# Mutations in a nanobody directed at an Ltp family lipoprotein

The target was an Ltp family lipoprotein from Nocardioides, possibly a single domain of it.

Target sequence: MTASQENAIKSAESYLDMSGFSRQGLIDQLSSQYGDDYPRADAIFAVNHLDVDWNAEAVESAESYLDMSGFSRQGLIDQLSSQYGDQYTVAQATYAANKVGL

Starting nanobody (the binder), numbered sequentially like the target: QVQLVESGGGLVQAGGSLRLSCAASGLTIFKFTIGWFRQAPGKEREFVAAILKSGYTEYADSVKGRFTISRDNSKNTQYLQMNSLKPEDTAVYYCAASILDSPSDESSYQYWGQGTQVTVSS

The predicted pose of the binder on its target:
């Protein structure tokens, strides 16, 4: 592994420890000029290396939303799957809504 | 509890620059939409700029190309760089945070700072 790949893995681990992330959301956080600015290929490498359970991340995010606000089932699914927000797949967002009892 | 504290406002000549800061506590800023709104005396509060969770940015037409929103994750702080300031930019500027992805909708924001005054003299 390159030093950039190793550092991207460490950064990805730190983000996942702080909160739930979708796959695309974590790649964006690592590779965006408004985030860590890793080369996108290194962000993708790091995220793939960690073999994350994205359904579990979606549940964590859903739980966080419900701790802060009420949501309808569809409202929570839309929030979790927004391309400008958390960017979970609709399937992952639906899984999370079911898991939190909506 | 979420708390947002603005700083960096002041008096500046037209054509000048200011950088506003929004320091957050009680949340991790990249998990929220962070917006800037402004209110001039006798006017309704209006949208200025926002950065969404994904890093997508949105600007009001009146500030596009002059203002730049950014984040510093290590300081849990969001910034609004204001260049080429005009007298019509004079207002109280508010930082706001939302769990929702409706950046220009003032009513979608749950948390608000107290505001910082920006005055641009001609």
């Amino acid at each position: 592994m390159t030093a950039s790949q190793e550092n991207a893995i460490k950064s990805a681990e730190s983000y996942l420890d702080m909160s739930g992330f979708s796959r695309q959301g974590l790649i964006d956080q690592l590779s965006s000029q408004y985030g860590d600015d890793y080369p996108r290929a290194d962000a993708i490498f790091a995220v793939n290396h960690l073999d994350v359970d994205w359904n579990a991340e979606a549940v964590e995010s859903a739980e966080s939303y419900l701790d802060m606000s009420g949501f309808s089932r569809q409202g929570l699914i839309d929030q979790l799957s927004s391309q400008y927000g958390d960017q979970y797949t609709v399937a992952q967002a639906t899984y999370a809504a079911n898991k939190v009892g909506l | 509890q979420v708390q947002l504290v603005e700083s960096g406002g002041g008096l500046v000549q037209a054509g000048g620059s200011l950088r506003l800061s929004c320091a957050a506590s009680g949340l991790t800023i990249f998990k929220f939409t962070i917006g800037w709104f402004r209110q001039a005396p006798g006017k309704e509060r209006e949208f200025v700029a926002a950065i969404l969770k994904s890093g997508y940015t949105e600007y009001a037409d009146s500030v596009k190309g002059r203002f730049t929103i950014s984040r510093d994750n290590s300081k849990n702080t969001q910034y609004l760089q204001m260049n080429s300031l005009k007298p019509e930019d004079t207002a109280v500027y508010y930082c706001a945070a939302s769990i929702l992805d409706s950046p220009s909708d003032e009513s979608s924001y749950q948390y608000w700072g107290q505001g910082t005054q920006v005055t641009v003299s001609s």

All structures and effects on binding described here are computed predictions, presumably reasonable but never measured.

## Round 1: Y to G at position 56 and L to W at position 100

The round examined Y to G at position 56, in CDR2, together with L to W at position 100, in CDR3. Predicted binding was diminished. Neither the variant nor the starting design could be placed reliably on the target, so no contacts explained the decline. One mutation removed an aromatic ring and the other added one, and their effects could not be separated. The starting design remained the baseline.

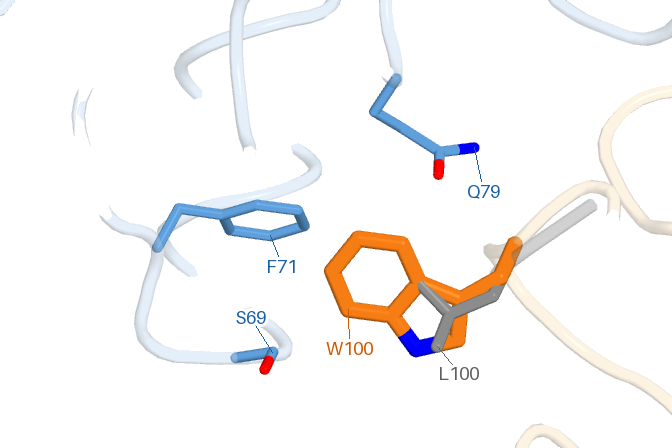
L to W at binder position 100, with the old side chain in gray, the new one in orange, and target S69, F71 and Q79 in blue. Only one of the repeated predictions is pictured each time, with dashes for its possible hydrogen bonds; the text counts only contacts that most of the models share.

## Round 2: K to F at position 53

The variant with K to F at position 53 was predicted to bind less strongly. A flexible, positively charged CDR2 side chain had become a neutral aromatic one. The charge may have been useful, but with the binding mode unresolved before and after, no partner could be identified.

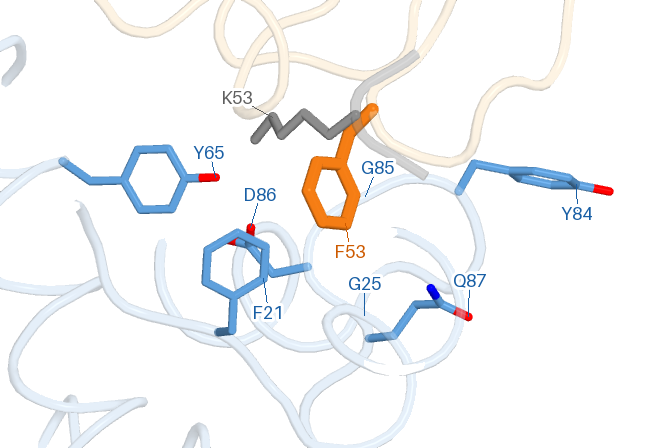
K to F at binder position 53, with target residues including Y65, Y84, G85 and D86.

## Round 3: F to S at position 30 and K to H at position 53

When the binder took on F to S at position 30 and K to H at position 53, the modelled result was a loss of binding. CDR1 gave up a large hydrophobic group, and CDR2 a dependable positive charge. Either could have been costly, and the still uncertain complex offered no way to decide.

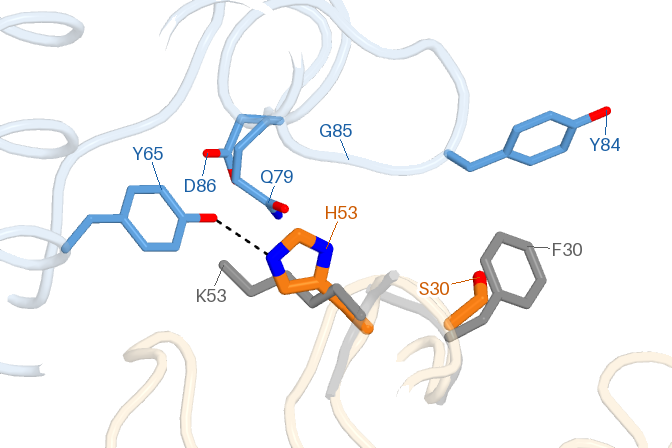
F to S at binder position 30 and K to H at position 53, with the old binder laid onto the new pose and target Y65, Q79, Y84, G85 and D86 drawn.

## Round 4: F to G at position 30 and Y to R at position 56

Following F to G at position 30 and Y to R at position 56, the complex was predicted to be less stable. Aromatic rings disappeared from both CDR1 and CDR2, possibly depriving the binder of packing surface. Again no trustworthy contacts were available, and the starting design was kept.

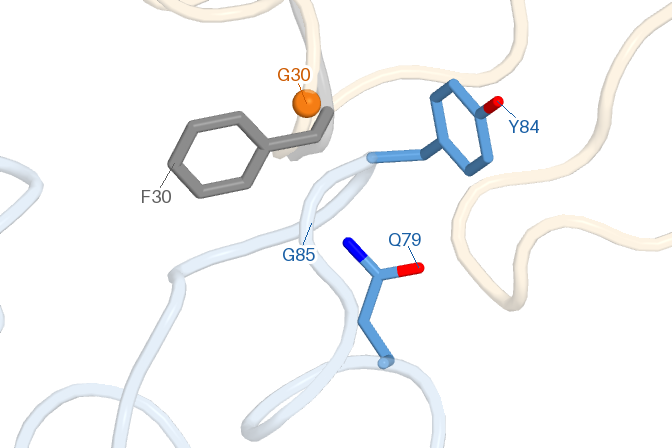
F to G at binder position 30, with the old binder laid onto the new pose and target Q79, Y84 and G85 drawn.

## Round 5: L to M at position 52

Binding was next assessed for L to M at position 52, and the variant was predicted to bind more strongly than the baseline. A well-defined complex now emerged, in which this CDR2 methionine lay against Y84 in a target loop. Methionine is hydrophobic like leucine, but unbranched and more flexible, which may have let it fit the tyrosine more comfortably. The variant became the baseline.

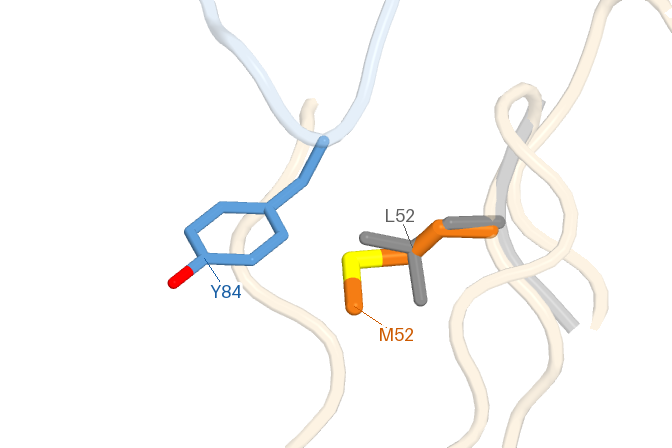
L to M at binder position 52, with target Y84.

## Round 6: K to N at position 31

The round examined K to N at position 31, in CDR1. Computed binding was diminished. Binder K31 had rested against target S19, hydrogen-bonded to the backbone of target G20 and formed a salt bridge with target D86. With the shorter, neutral asparagine, the binder's placement became uncertain. This particular baseline probably relied on the reach and charge of the lysine, which was retained.

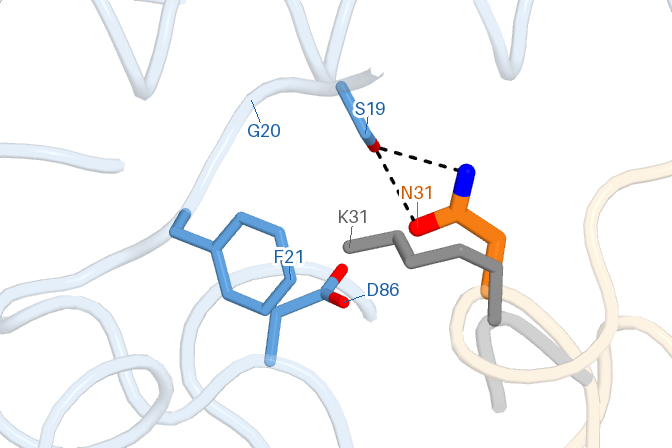
K to N at binder position 31, with target S19, G20, F21 and D86.

## Round 7: I to W at position 51 and S to V at position 54

The variant with I to W at position 51 and S to V at position 54 was expected to bind far less strongly. In CDR2, I51 had packed against target Y34. Binder S54 had nestled against target Y84, hydrogen-bonding to its backbone through both main chain and side chain. The variant had no reliable binding mode. Tryptophan may have been too bulky, and valine lacks the serine hydroxyl, but neither mutation could be blamed individually.

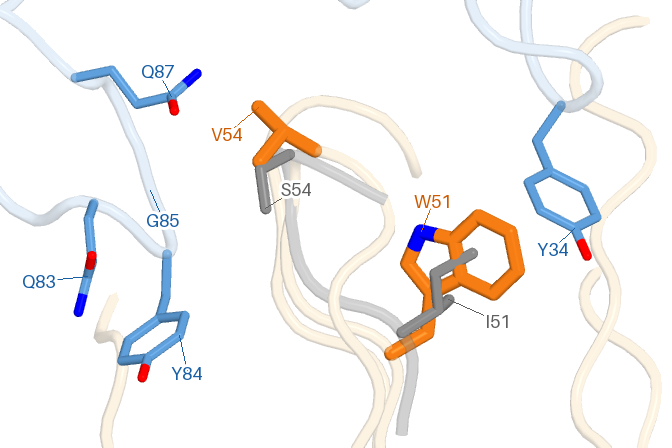
I to W at binder position 51 and S to V at position 54, with target residues including Y34, Q83 and Y84.

## Round 8: K to H at position 53

Giving the binder K to H at position 53, this time alone, resulted in a large loss of predicted binding. Binder K53 had lain along target G85, hydrogen-bonded to target Y65 and paired with the charge of target D86. With histidine the complex was no longer well defined. Being shorter and mostly neutral, histidine was presumably unable to serve these partners, a reading that also fitted the earlier result with phenylalanine.

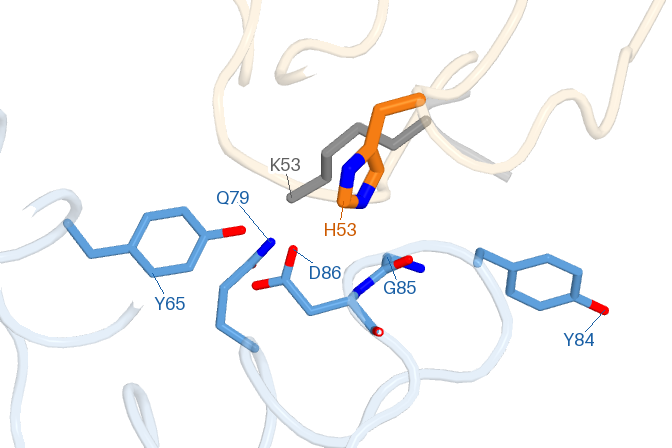
K to H at binder position 53, with target Y65, Q79, Y84, G85 and D86.

## Round 9: I to Q at position 99

Following I to Q at position 99, the modelled complex was far less stable. This CDR3 isoleucine had sat against a hydrophobic patch formed by the target's helical Y65 and M68 and loop residue F71, while its backbone hydrogen-bonded to target Q79. The glutamine variant could not be placed with confidence. Since glutamine could in principle make the same backbone bond, the likelier cause was its polar amide facing a nonpolar surface.

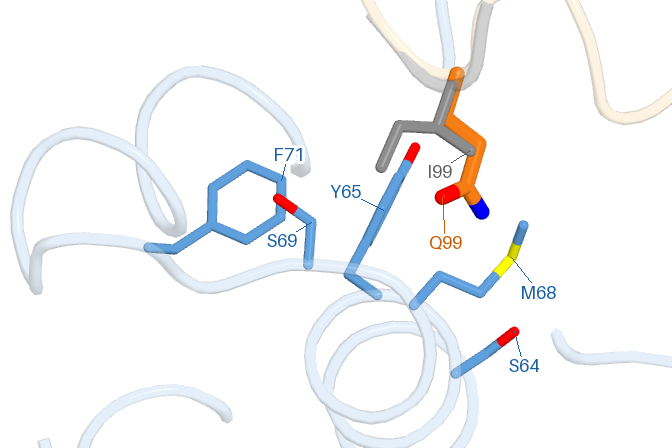
I to Q at binder position 99, with target residues including Y65, M68 and F71.

## Round 10: D to T at position 101

When D to T at position 101 was assessed, the variant was predicted to bind far less strongly than the baseline. Binder D101, in CDR3, had hydrogen-bonded to target Q79 and S82 and touched target Y84. No dependable arrangement remained with threonine. Its single hydroxyl on a branched side chain was probably a poor substitute for a carboxylate, which can accept hydrogen bonds from several directions.

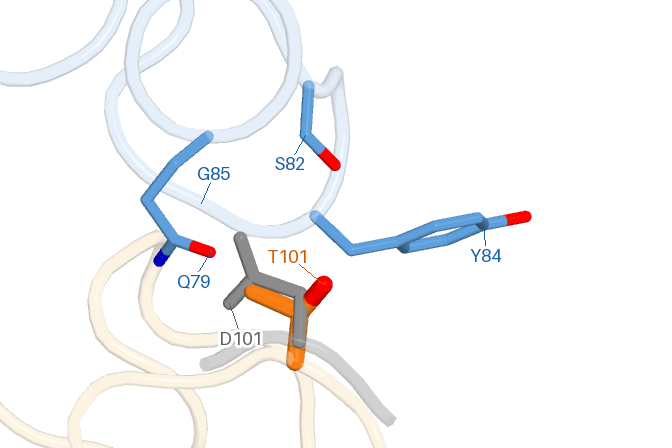
D to T at binder position 101, with target Q79, S82, Y84 and G85.

## Round 11: D to E at position 101

The round examined D to E at position 101. Predicted binding was diminished, though less severely than with threonine. Glutamate preserved the carboxylate that had engaged target Q79 and S82 but moved it one methylene farther out, and the binding mode again became uncertain. Together, the two substitutions suggested that both the acidic group and its exact reach mattered. The baseline kept D101.

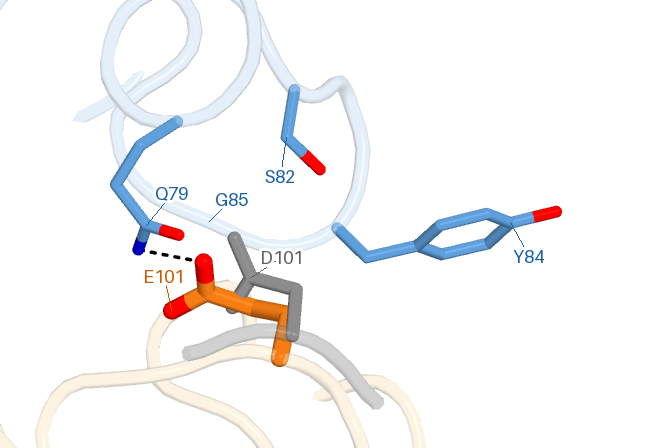
D to E at binder position 101, with target Q79, S82, Y84 and G85.

## Round 12: K to Q at position 53 and T to F at position 57

The variant with K to Q at position 53 and T to F at position 57 was predicted to bind far less strongly. Glutamine could not replace the salt bridge from binder K53 to target D86. Binder T57, in CDR2, had only grazed target Y34, and the variant's placement was too doubtful to show what phenylalanine did there. The decline agreed with the other replacements of K53, although the phenylalanine may have contributed.

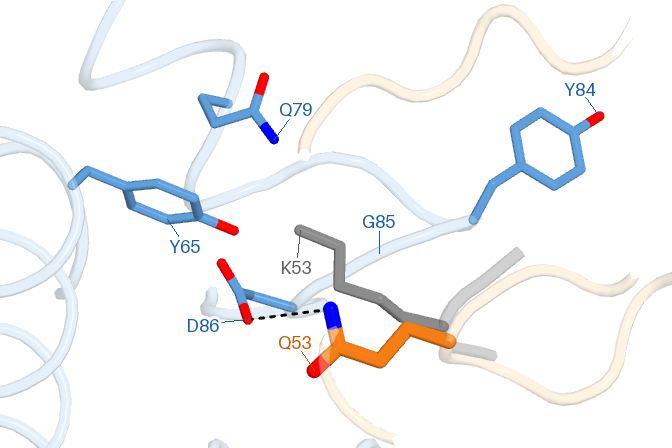
K to Q at binder position 53, with target Y65, Q79, Y84, G85 and D86.

## Round 13: S to E at position 54 and Y to W at position 56

When the binder took on S to E at position 54 and Y to W at position 56, the computed result was a large loss of binding. Both original residues had packed against target Y84, with the serine also bonding to its backbone. The enlarged side chains yielded no well-defined complex. Crowding around that tyrosine was a plausible cause, as was losing the serine hydroxyl, but the pairing left the question open.

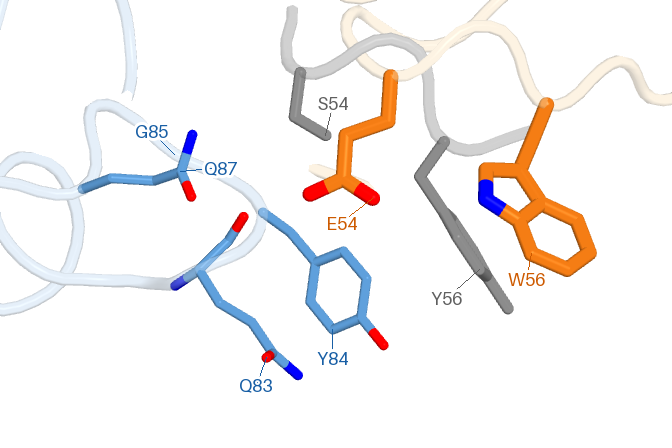
S to E at binder position 54 and Y to W at position 56, with target Q83, Y84, G85 and Q87.

## Round 14: G to L at position 55

Following G to L at position 55, the complex was predicted to be far more stable. The CDR2 glycine had made only glancing contact with target Y34. Leucine packed against both that loop residue and Q29 in a target helix. Elsewhere, binder framework residue R71 lost its hydrogen bond to the backbone of target Y34. Filling the vacant space with a nonpolar side chain apparently outweighed that loss, and L55 joined M52 in the baseline.

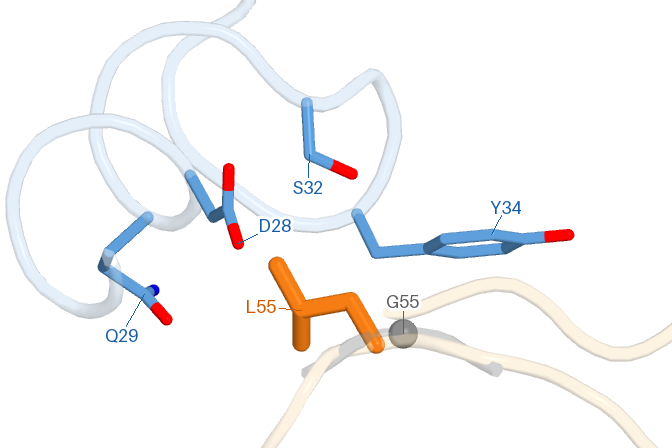
G to L at binder position 55, with target D28, Q29, S32 and Y34.

## Round 15: K to N at position 31

Assessed on the new baseline, the variant with K to N at position 31 was expected to bind less strongly. Binder K31 now merely rested against target S19, without its earlier salt bridge. Asparagine hydrogen-bonded to that serine, and this time the complex stayed well defined.

Other contacts shifted. Binder S54 came to touch target Q87, while binder R71 and N73 gained hydrogen bonds to target Q29 and Y15, respectively. Binder F30 lost its packing on target Q29, and binder N73 its bond to the backbone of target Y34. These losses may have outweighed the gains, though the contacts alone did not settle it. The mutation was not kept.

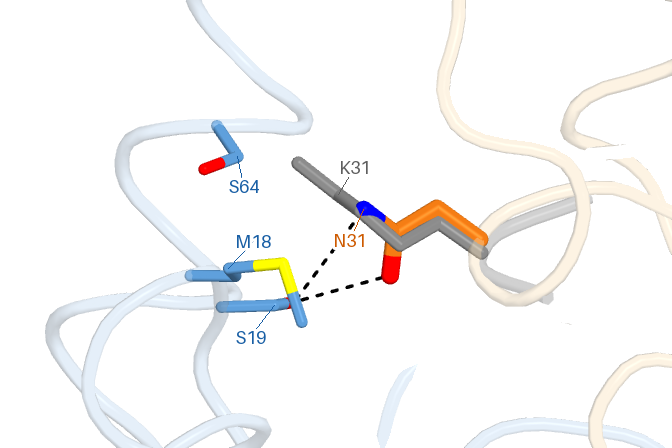
K to N at binder position 31, with target M18, S19 and S64.

## Round 16: K to N at position 31 and T to V at position 57

The round examined K to N at position 31 together with T to V at position 57. Predicted binding was enhanced. Binder N31 again hydrogen-bonded to target S19. Binder V57 packed on target Y34, as the threonine did in this baseline, and binder R71 gained contact with the same tyrosine. The contacts lost in the previous round were preserved.

Valine has the shape of threonine with a methyl in place of the hydroxyl, which probably suited the aromatic neighbor better. Because the asparagine alone had been unfavorable on the same baseline, the valine made the difference, although it was never tried without N31. Both mutations were carried forward.

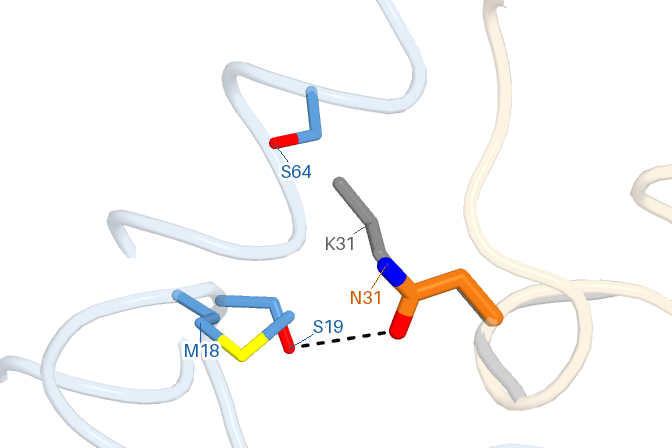
K to N at binder position 31, with target M18, S19 and S64.

## The resulting design

The best design overall combined K to N at position 31, L to M at position 52, G to L at position 55 and T to V at position 57. Its interface was confidently modelled, and its predicted binding was far better than that of the starting nanobody.

Final sequence: QVQLVESGGGLVQAGGSLRLSCAASGLTIFNFTIGWFRQAPGKEREFVAAIMKSLYVEYADSVKGRFTISRDNSKNTQYLQMNSLKPEDTAVYYCAASILDSPSDESSYQYWGQGTQVTVSS

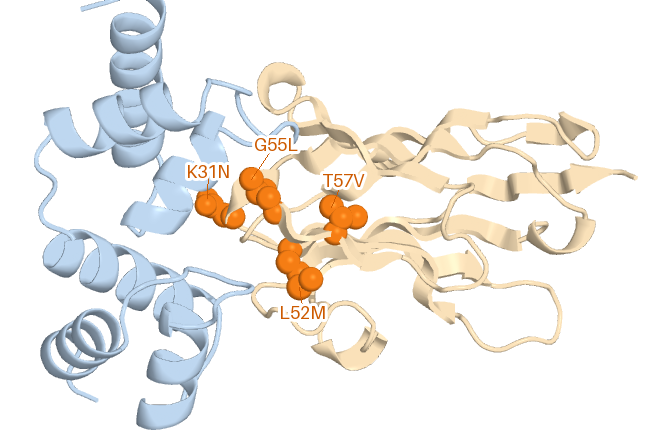
The whole final complex, with the target in pale blue, the binder in pale orange and the side chains that differ from the start as orange spheres.

## What the target asks of a binder

The predictions favored a CDR2 that packed against two target loop tyrosines. Target Y84 was met by binder M52, S54 and Y56, with the small serine also bonding to its backbone. Target Y34 was met by the aliphatic binder residues I51, L55 and V57, supported by framework R71 and N73. The largest predicted gain came from leucine at position 55, which in the final complex also touched target D28.

Two charged binder residues appeared to need an exact fit. Position 53 favored lysine, long and positive enough to engage target Y65 and D86. Position 101 favored aspartate, which in the final complex bonded to target S82 and the backbone of target G85.

Hydrophobic side chains covered the remaining patches. Binder I99 lay on target Y65, M68 and F71, flanked by binder F32, L100 and Y111, while binder F30 lay on target Y15, M18, F21 and Q29. Binder position 31, facing target S19, depended on context, with asparagine favored only alongside V57.

The predictions argued against removing the charge at binder position 53, introducing a polar amide at 99, and lengthening or neutralizing the acid at 101. Losing the ring at 30 and adding bulk at 51, 54 or 56 also looked unfavorable, although that evidence came only from paired mutations.